# An antibody Fv against an acyl carrier protein

Our target was an acyl carrier protein from Streptosporangiales, possibly a single domain of it: MAHTEQDILAGLGEIIDEIAGVPAAEVTAEKSFVDDLDIDSLSMVEIAVAAQDKFGVEIPDDQLKDLKTVQDVINFIQK

Our starting binder was this antibody Fv: VH: EVQLVESGGGLVQPGGSLRLSCAASGFTISRYVMDWVRQAPGKGLEWVADVSRGGASTIYNQRFKGRFTLSVDRSKNTLYLQMNSLRAEDTAVYYCARSSRILKIIAYWGQGTLVTVSS VL: DIQMTQSPSSLSASVGDRVTITCKASQDIDDYLAWYQQKPGKAPKLLIYSASRLHTGVPSRFSGSGSGTDFTLTISSLQPEDFATYYCQQNDDGVWTFGQGTKVEIK

A model of the two together, with the target as the first chain:
Amino acid sequence: MAHTEQDILAGLGEIIDEIAGVPAAEVTAEKSFVDDLDIDSLSMVEIAVAAQDKFGVEIPDDQLKDLKTVQDVINFIQK
Amino acid sequence: EVQLVESGGGLVQPGGSLRLSCAASGFTISRYVMDWVRQAPGKGLEWVADVSRGGASTIYNQRFKGRFTLSVDRSKNTLYLQMNSLRAEDTAVYYCARSSRILKIIAYWGQGTLVTVSS
Amino acid sequence: DIQMTQSPSSLSASVGDRVTITCKASQDIDDYLAWYQQKPGKAPKLLIYSASRLHTGVPSRFSGSGSGTDFTLTISSLQPEDFATYYCQQNDDGVWTFGQGTKVEIK
């Protein structure tokens, strides 16, 4: 079944907090992984792996670099 | 940019002690799992120890039998390896590293610092 | 502990050759296997994780396969910069274990 944007955002907040130590409250849809949340490429791969497990989606490796913001990942998961 | 810079290596006599330092920049060291890995000259890689995120727990390779102690200084963003009762077989390049328990990899490595244990 | 055995220990090859290196785990580690490249005097560099996924920036001539206990690293067309020692690594049991290494030399 499809996930709501709010469910995905909450789940990503938990994942990002666990992996990169960014408080879940700071994880909002407009935030950039690199510029706003200080998430490097390794942590981004970890986040993608965790998101695939949690939401039951596949994020191809070649598309991962194109996911710049939290909203980008939300959009990817909802399609 | 993630950088790890080891220091403190050098020549030490058997039975001696040495403390290695790893200064981290480009990330907050306590947010990640940090490791020491060593490599004897001409030999393969051998894991020494790691510390969990936040410094809550450390795990050591049993082969070192309590001679090595890993610690983190958050205020200096620095990882340490205290090595005691050094033996000739401890001669190696020691790498500081940042690992991922989710991906089960060691992704960022420092340049290494050489420890030579010799009379 | 899980033991990792690489084959061969060394090999000689020419530029353009297809090179295959194998790694065997002493017990099932699913696909939790990584491959590293190390050049003399340098730190190891991650090539492949999760048995088959290329790390960012790694040339597509590198590929990995396998699951369970038997894993393979393949270089489809060897380049001059690929002369190095290659290591496999696992941490399915909480302990980091590396294979003994495979040295790739120019013929």

Numbering runs sequentially along each chain. Binder residues carry the label VH or VL, and unlabelled residues belong to the target. All structures and binding effects here were computed, not measured, and may be mistaken.

The site combined acidic and greasy surfaces. It took in a helical stretch from Ser41 to Ala50, a helix end and loop from Glu18 to Gly21, the loop residues Asp38 and Asp40, and the helical Asp61.

At the start, CDR-H3 covered the middle. VH Arg98 formed a salt bridge with Asp40 and a hydrogen bond with Ser43, while VH Ser100 hydrogen-bonded to Glu46. VH Ile102 lay against Ile19, VH Leu103 against Val45, Glu46 and Val49, and VH Ala107 and VH Tyr108 against Leu42. Around them, VH Arg31 and VH Arg53 bonded to the backbone of Ala20 and Glu18 respectively, VL Tyr49 rested on Val45, and VL Arg53 paired with Asp61.

## The light-chain edge

We began with VL Asp31Gly/His55Asn, and computed binding stayed about level. These positions, in CDR-L1 and CDR-L2, had no lasting contact with the target before or after, which probably explains the indifference. VH Leu103 picked up a contact with Leu42, but the starting design remained the current lead.

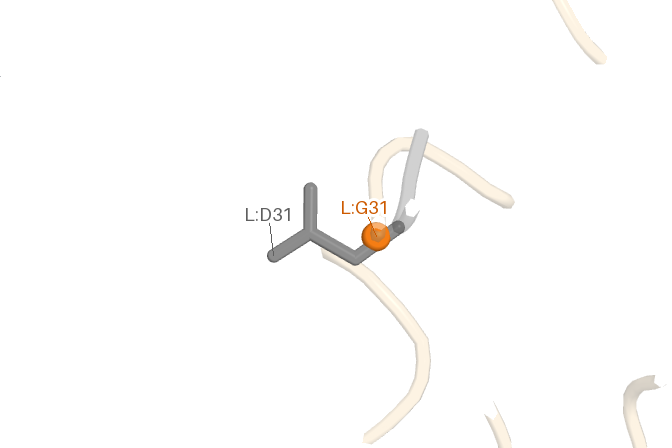
VL Asp31Gly, with no target residue near enough to draw; close-ups show old side chains in gray, new ones in orange and target residues in blue. Each close-up shows one of several predicted models, with close polar atoms joined by dashes; the text counts only contacts that most of the models share.

## The heavy-chain loops at Asp40, Glu46 and Glu18

The next step, VH Arg98Leu/Ser100Glu, sent computed binding sharply down. The variant could not be placed reliably on the target, so we can reason only from the old contacts. Leucine could not replace the arginine's bonds to Asp40 and Ser43, and glutamate put a negative charge where serine had bonded to Glu46. Either could have been costly on so acidic a surface.

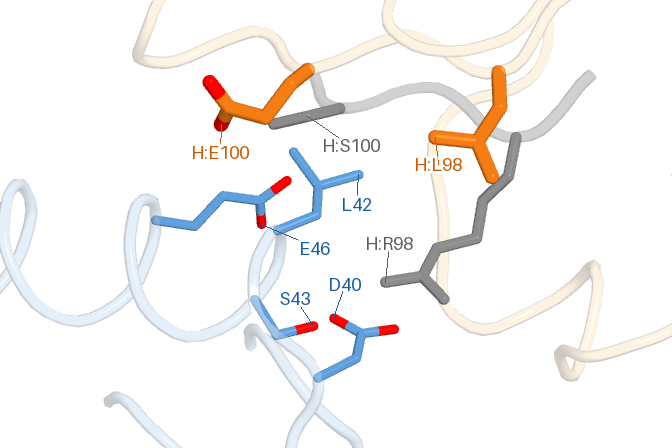
VH Ser100Glu and VH Arg98Leu with target Asp40, Leu42, Ser43 and Glu46.

With VH Arg53His/Arg98Leu, predicted affinity again decreased steeply. No trustworthy complex emerged. The charge facing Asp40 was gone once more, and in CDR-H2 a shorter histidine replaced the arginine that had reached the Glu18 backbone. The shared leucine made VH position 98 a suspect, though it was never changed alone.

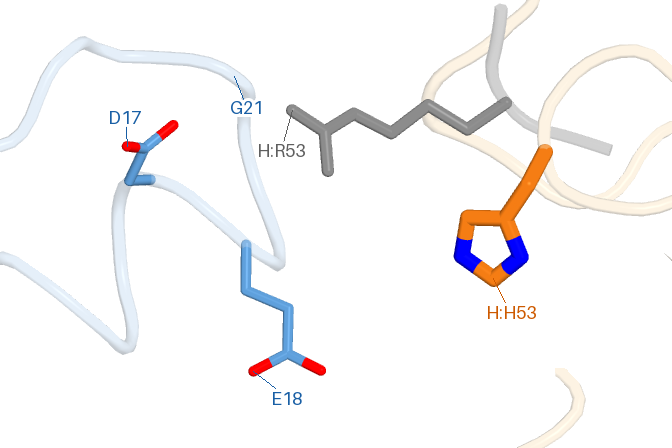
VH Arg53His beside target Asp17, Glu18 and Gly21.

VH Arg31Leu/Ser100Asp/Ile102Trp/Tyr108Arg also brought a large decrease in predicted affinity. Its binding geometry was uncertain, and there were several plausible causes. Leucine had no side-chain donor for the Ala20 backbone, aspartate could repel Glu46, tryptophan might crowd Ile19, and arginine replaced a ring that had lain against Leu42.

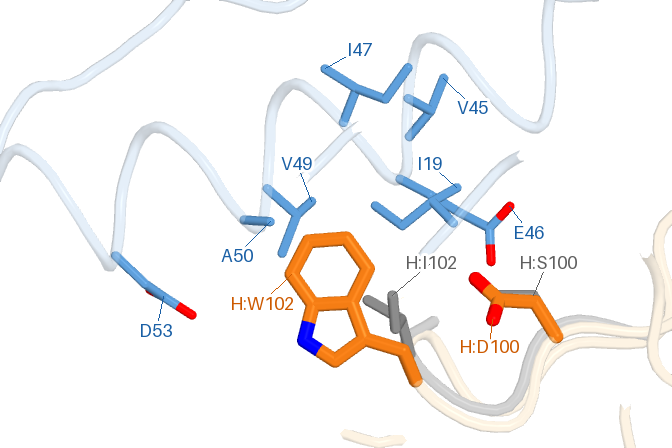
VH Ile102Trp and VH Ser100Asp laid onto the earlier pose, with target residues including Ile19, Glu46 and Val49.

Then came VH Arg53Val/Arg98Thr, and computed binding went down, though less steeply. Again there was no dependable model of the complex. Both residues were short and uncharged, and presumably could not span the gaps that the arginines had bridged to Glu18 and Asp40. We still held the starting design.

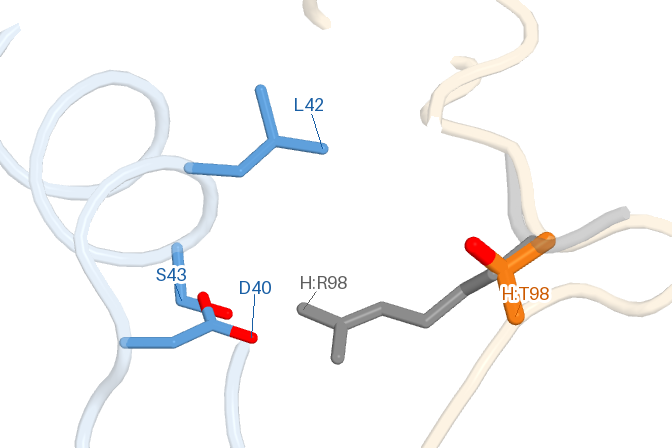
VH Arg98Thr with target Asp40, Leu42 and Ser43.

On making VH Arg53Gln/Ser100Tyr, we saw computed binding go up by a wide margin. Glutamine kept the hydrogen bond to the Glu18 backbone and added one to that of Ile19, so this contact did not need a positive charge. Where serine had reached only Glu46, tyrosine lay across Asp40, Leu42, Ser43 and Glu46 and hydrogen-bonded to Asp40. A broad ring tipped with a hydroxyl seems well suited to a patch that mixes nonpolar surface with carboxylates.

The surroundings adjusted too. The backbones of VH Arg101 and VH Ile102 now bonded to Glu46, and VH Arg31 reached the Leu37 backbone. Meanwhile VH Ala107 and VH Tyr108 eased off Leu42, and VL Tyr49 off Val45. The tyrosine made the more striking new contacts, but the gain belonged to the pair, and both went into the new current lead.

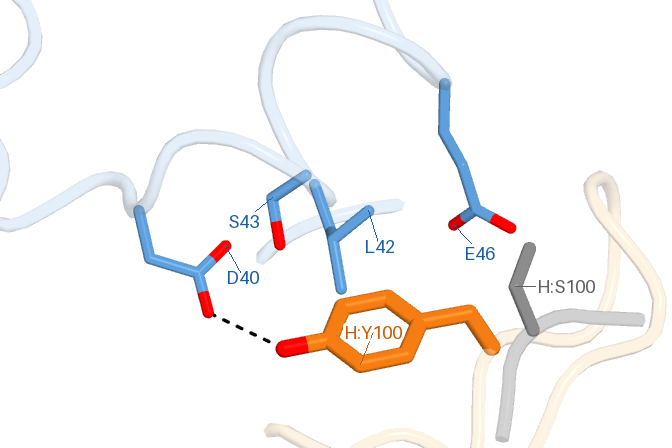
VH Ser100Tyr with target Asp40, Leu42, Ser43 and Glu46.

## The helix face around Leu42 and Glu46

From there, VH Tyr32Lys/Tyr100His/Leu103Tyr/Tyr108Arg decreased predicted affinity greatly. The variant found no convincing placement. VH Tyr32 and VH Tyr108 had only grazed the target, so suspicion fell more on the central substitutions. Histidine may have been too short to reach Asp40, and tyrosine too bulky for the leucine's seat against Leu42, Val45 and Glu46.

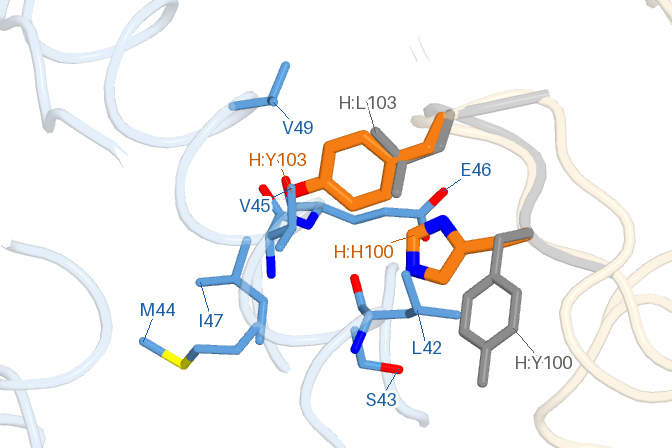
VH Tyr100His and VH Leu103Tyr laid onto the earlier pose, with target Leu42 through Ile47 and Val49.

Computed binding went down with VH Arg98Lys/Tyr100Leu. Lysine preserved the salt bridge to Asp40. Leucine still touched Leu42 and Glu46, but it lost the tyrosine's contacts with Ser43 and Asp40, including the hydrogen bond, and a regained contact between VL Tyr49 and Val45 did not compensate. The likely reading is that nonpolar bulk did only part of the tyrosine's job.

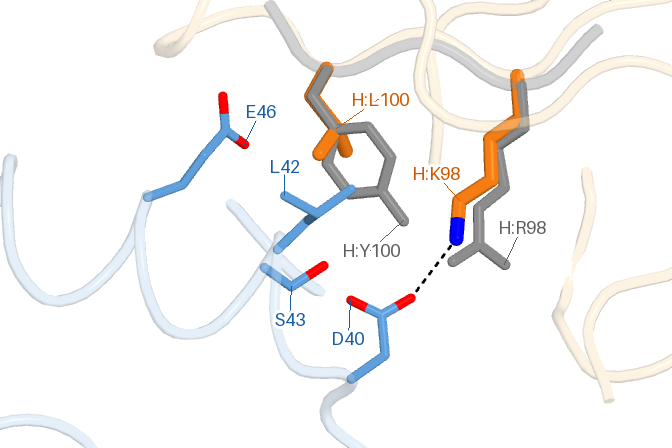
VH Tyr100Leu and VH Arg98Lys with target Asp40, Leu42, Ser43 and Glu46.

## CDR-H1 and the Ala20–Gly21 turn

The following step was VH Arg31Lys/Tyr32His/Thr58Ile/Ala107Gly, and predicted affinity increased. Lysine gave up the arginine's hydrogen bonds to the backbone of Ala20, Leu37 and Asp38, keeping only the contact with Gly21. Histidine settled against Ala20, whereas the tyrosine had merely brushed Asp38 and Ser43. VH position 58 stayed clear of the target, and VH position 107 still only skimmed Leu42.

Elsewhere, VL Leu46 came up against Leu42, and VL Tyr49 against Val45. Perhaps the smaller residues let the Fv sit closer on the helix, but the contacts do not show which substitution mattered. Notice that the design improved while losing hydrogen bonds. All four substitutions were carried forward as the current lead.

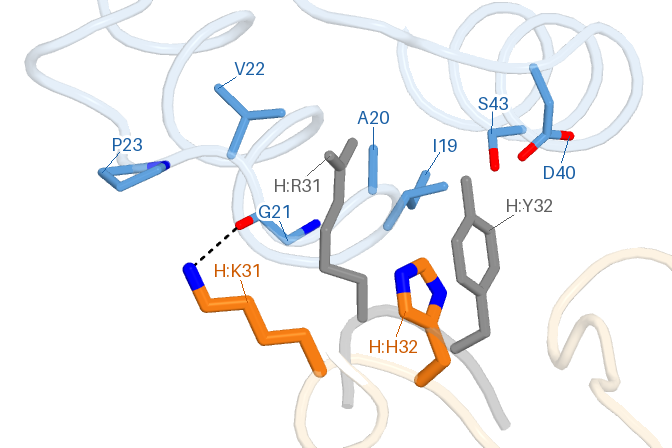
VH Arg31Lys and VH Tyr32His with target Ile19 through Pro23, Asp40 and Ser43.

## CDR-H3 and its light-chain neighbours

VH Arg98His/Gly107Ile/Tyr108Asn with VL Tyr49Phe produced a large decrease in predicted affinity. The Fv adopted a different pose. Histidine lay against Leu42 and made no salt bridge to Asp40, and neither the isoleucine nor the asparagine held a contact, although VH Tyr108 had rested on Asp40. The phenylalanine left Leu42 and Val45 and only grazed Val49. With the whole binder displaced, these losses could have been consequences as well as causes.

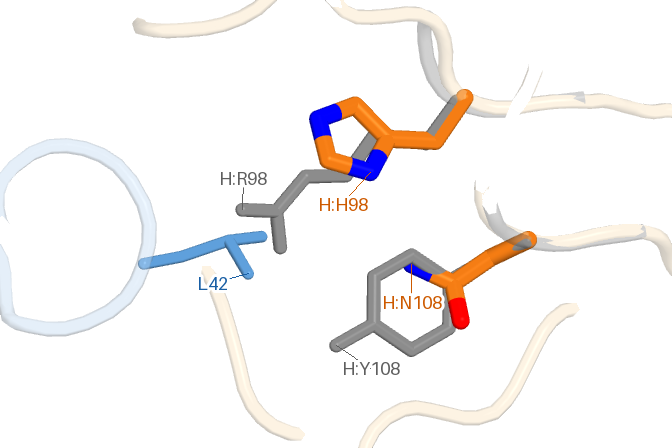
VH Arg98His and VH Tyr108Asn with target Leu42, the old binder laid onto the new pose.

After VH Leu103Asp with VL Thr56Ile, computed binding went far down. The prediction settled on no reliable arrangement. VL Thr56 had scarcely reached Ser41, whereas VH Leu103 had sat against Val45 and Glu46 and bonded to the latter through its backbone. Aspartate was the likelier culprit, since it would put a charge against a greasy valine and beside another carboxylate.

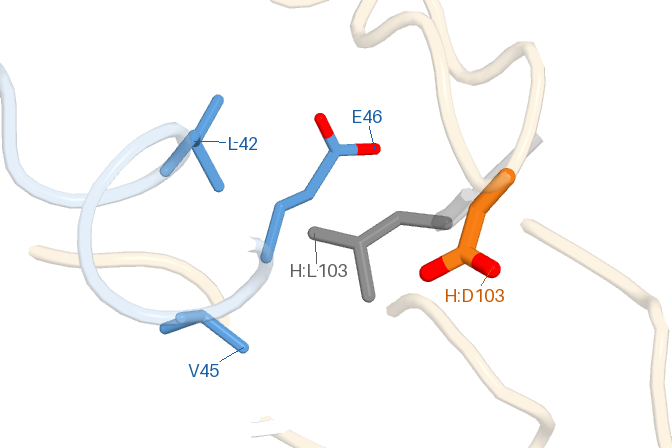
VH Leu103Asp laid onto the earlier pose, with target Leu42, Val45 and Glu46.

Next, VH Tyr100His/Ile102Leu/Ile105Leu with VL Tyr49Leu decreased predicted affinity substantially. Histidine bonded to Glu46 and touched Leu42, but missed Asp40 and Ser43. VH Leu102 kept the hold on Glu46 while losing Ile19 and Val49. VH Leu105 loosened on Leu42, as did VL Leu49 on both Leu42 and Val45. VH Tyr108 gained a hydrogen bond to Asp40, evidently too little to offset the thinner packing.

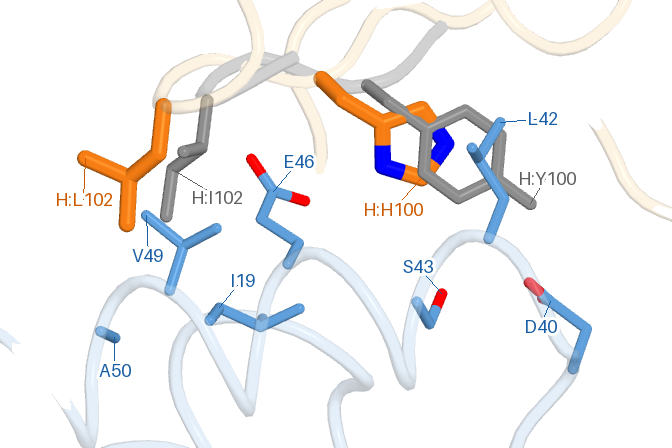
VH Tyr100His and VH Ile102Leu with target residues including Ile19, Asp40, Glu46 and Val49.

For VH Ile105Leu/Ile106Phe, the result was a steep fall in computed binding. The substituted sites offered little explanation: leucine still met Leu42, and VH position 106 had no persistent target contact either way. However, VH Ile102 lost Ile19 and Val49, and VL Leu46 lost Leu42, while VH Tyr108 again bonded to Asp40. This suggests that residues away from the target can matter by shaping the loop.

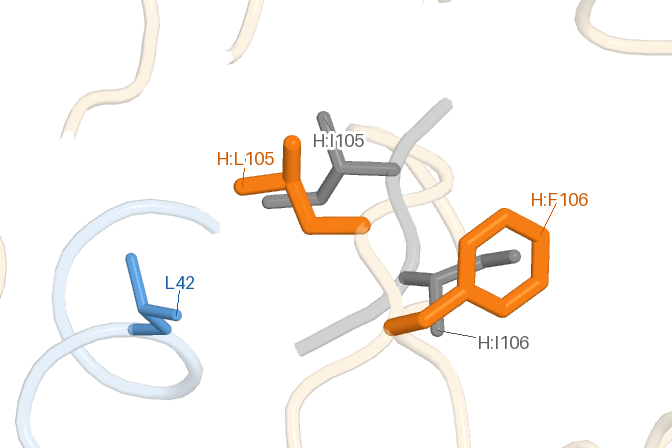
VH Ile105Leu and VH Ile106Phe with target Leu42.

When we tried VH Arg101Ile/Ile102Val/Leu103Met with VL Tyr49Ile, predicted affinity decreased heavily. No credible complex was left to inspect. In the current lead, VH Arg101 formed a salt bridge with Glu18, which isoleucine could not do. The other substitutions reshaped the cover over Ile19, Leu42, Val45 and Val49, and may also have disturbed the run of backbone that gripped Glu46.

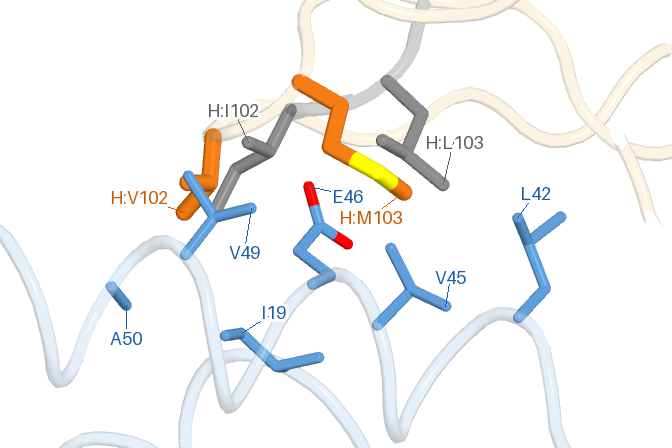
VH Ile102Val and VH Leu103Met with target Ile19, Leu42, Val45, Glu46, Val49 and Ala50.

## The contacts spanning Asp40 to Glu46

Under VH Tyr100Pro/Leu103Met/Gly107Ile/Tyr108Pro, computed binding dropped a long way. The pose shifted, and the proline at VH position 100 touched only Glu46. Methionine traded Val45 for Val49 and lost the backbone bond to Glu46, isoleucine made no stable contact, and the other proline left Asp40 to skim Leu42. VH Val2 reached Asp40, but VH Lys31, VH Arg101 and VH Ile105 lost Gly21, Glu18 and Leu42 respectively. The prolines may well have forced the loop out of shape.

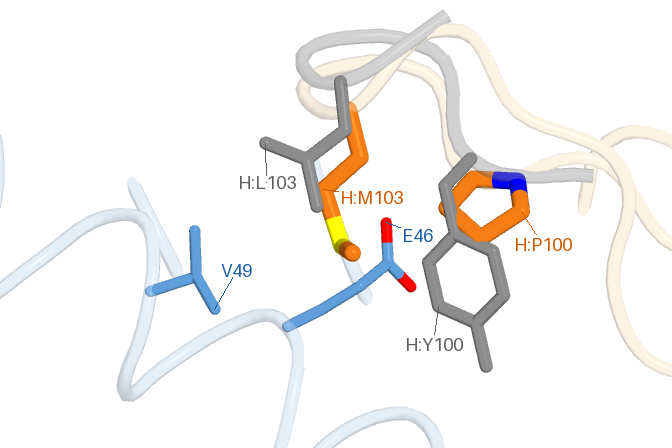
VH Leu103Met and VH Tyr100Pro with target Glu46 and Val49, the old binder laid onto the new pose.

VH Lys31Ser/Tyr100Ser led to a large decrease in predicted affinity. VH Ser31 only brushed the stretch from Ile19 to Gly21, and VH Ser100 returned to its original role, bonding to Glu46 alone. As the pose slid, VH Val2 met Asp40 and VH Tyr108 bonded to Asp40 and Ser41. But VH His32 left Ala20, VH Arg101 left Glu18, and VH Ile102 lost its backbone bond to Glu46. This fitted the idea that the tyrosine helped hold the loop in register, although the substitutions were not separated.

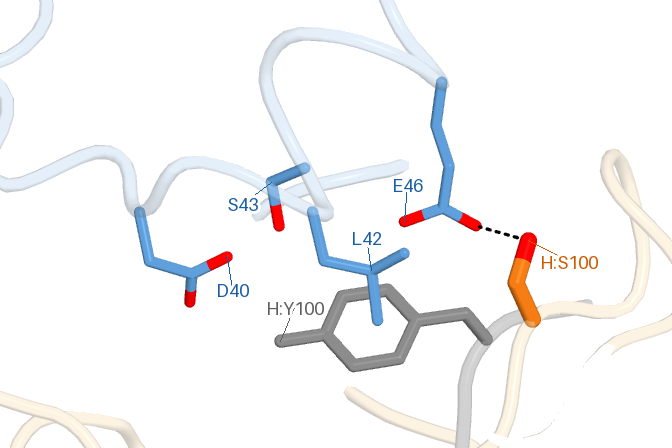
VH Tyr100Ser with target Asp40, Leu42, Ser43 and Glu46.

## The resulting Fv

The best design overall carried VH Arg31Lys/Tyr32His/Arg53Gln/Thr58Ile/Ser100Tyr/Ala107Gly and the original VL. Its predicted affinity was far above that of the start, and its interface was modelled with confidence.

Its sequence was: VH: EVQLVESGGGLVQPGGSLRLSCAASGFTISKHVMDWVRQAPGKGLEWVADVSQGGASIIYNQRFKGRFTLSVDRSKNTLYLQMNSLRAEDTAVYYCARSYRILKIIGYWGQGTLVTVSS VL: DIQMTQSPSSLSASVGDRVTITCKASQDIDDYLAWYQQKPGKAPKLLIYSASRLHTGVPSRFSGSGSGTDFTLTISSLQPEDFATYYCQQNDDGVWTFGQGTKVEIK

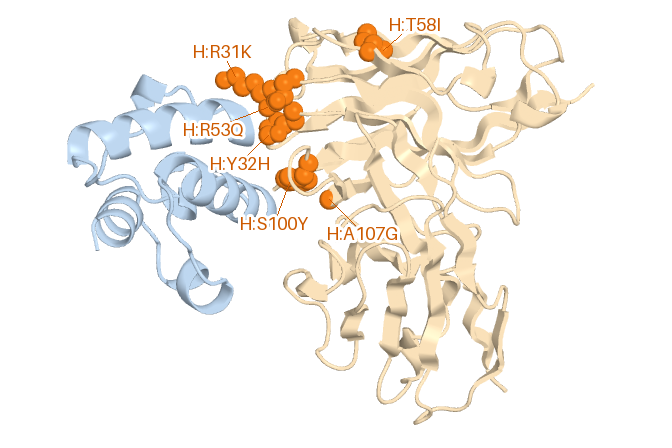
The whole final complex, with the target in pale blue, the binder in pale orange and side chains that differ from the start as orange spheres.

## What this target wants

The predictions favor an interface carried by CDR-H3, bearing in mind that substitutions always came in groups. They favor a long, positive side chain at VH position 98 for Asp40, and tyrosine at VH position 100 to span Asp40 to Glu46. Every step that removed that charge or that tyrosine lowered computed binding.

Beyond these, they favor VH Arg101 facing Glu18, and a loop backbone at VH positions 101 to 103 that bonds to Glu46. The greasy surface of Ile19, Leu42, Val45 and Val49 was best covered by VH Ile102, Leu103 and Ile105, backed by VL Leu46, Tyr49 and His55. At the rim, the favored design had VH Gln53 bonding to the Glu18 backbone, VH Lys31 and His32 against Gly21 and Ala20, VH Tyr108 on Asp40, and VL Arg53 pairing with Asp61.

The predictions argue against acidic side chains near Glu46, prolines in CDR-H3, and added bulk at VH positions 106 and 107. They also counsel caution with swaps among similar hydrophobic residues, because on this surface shape appeared to matter as much as chemistry.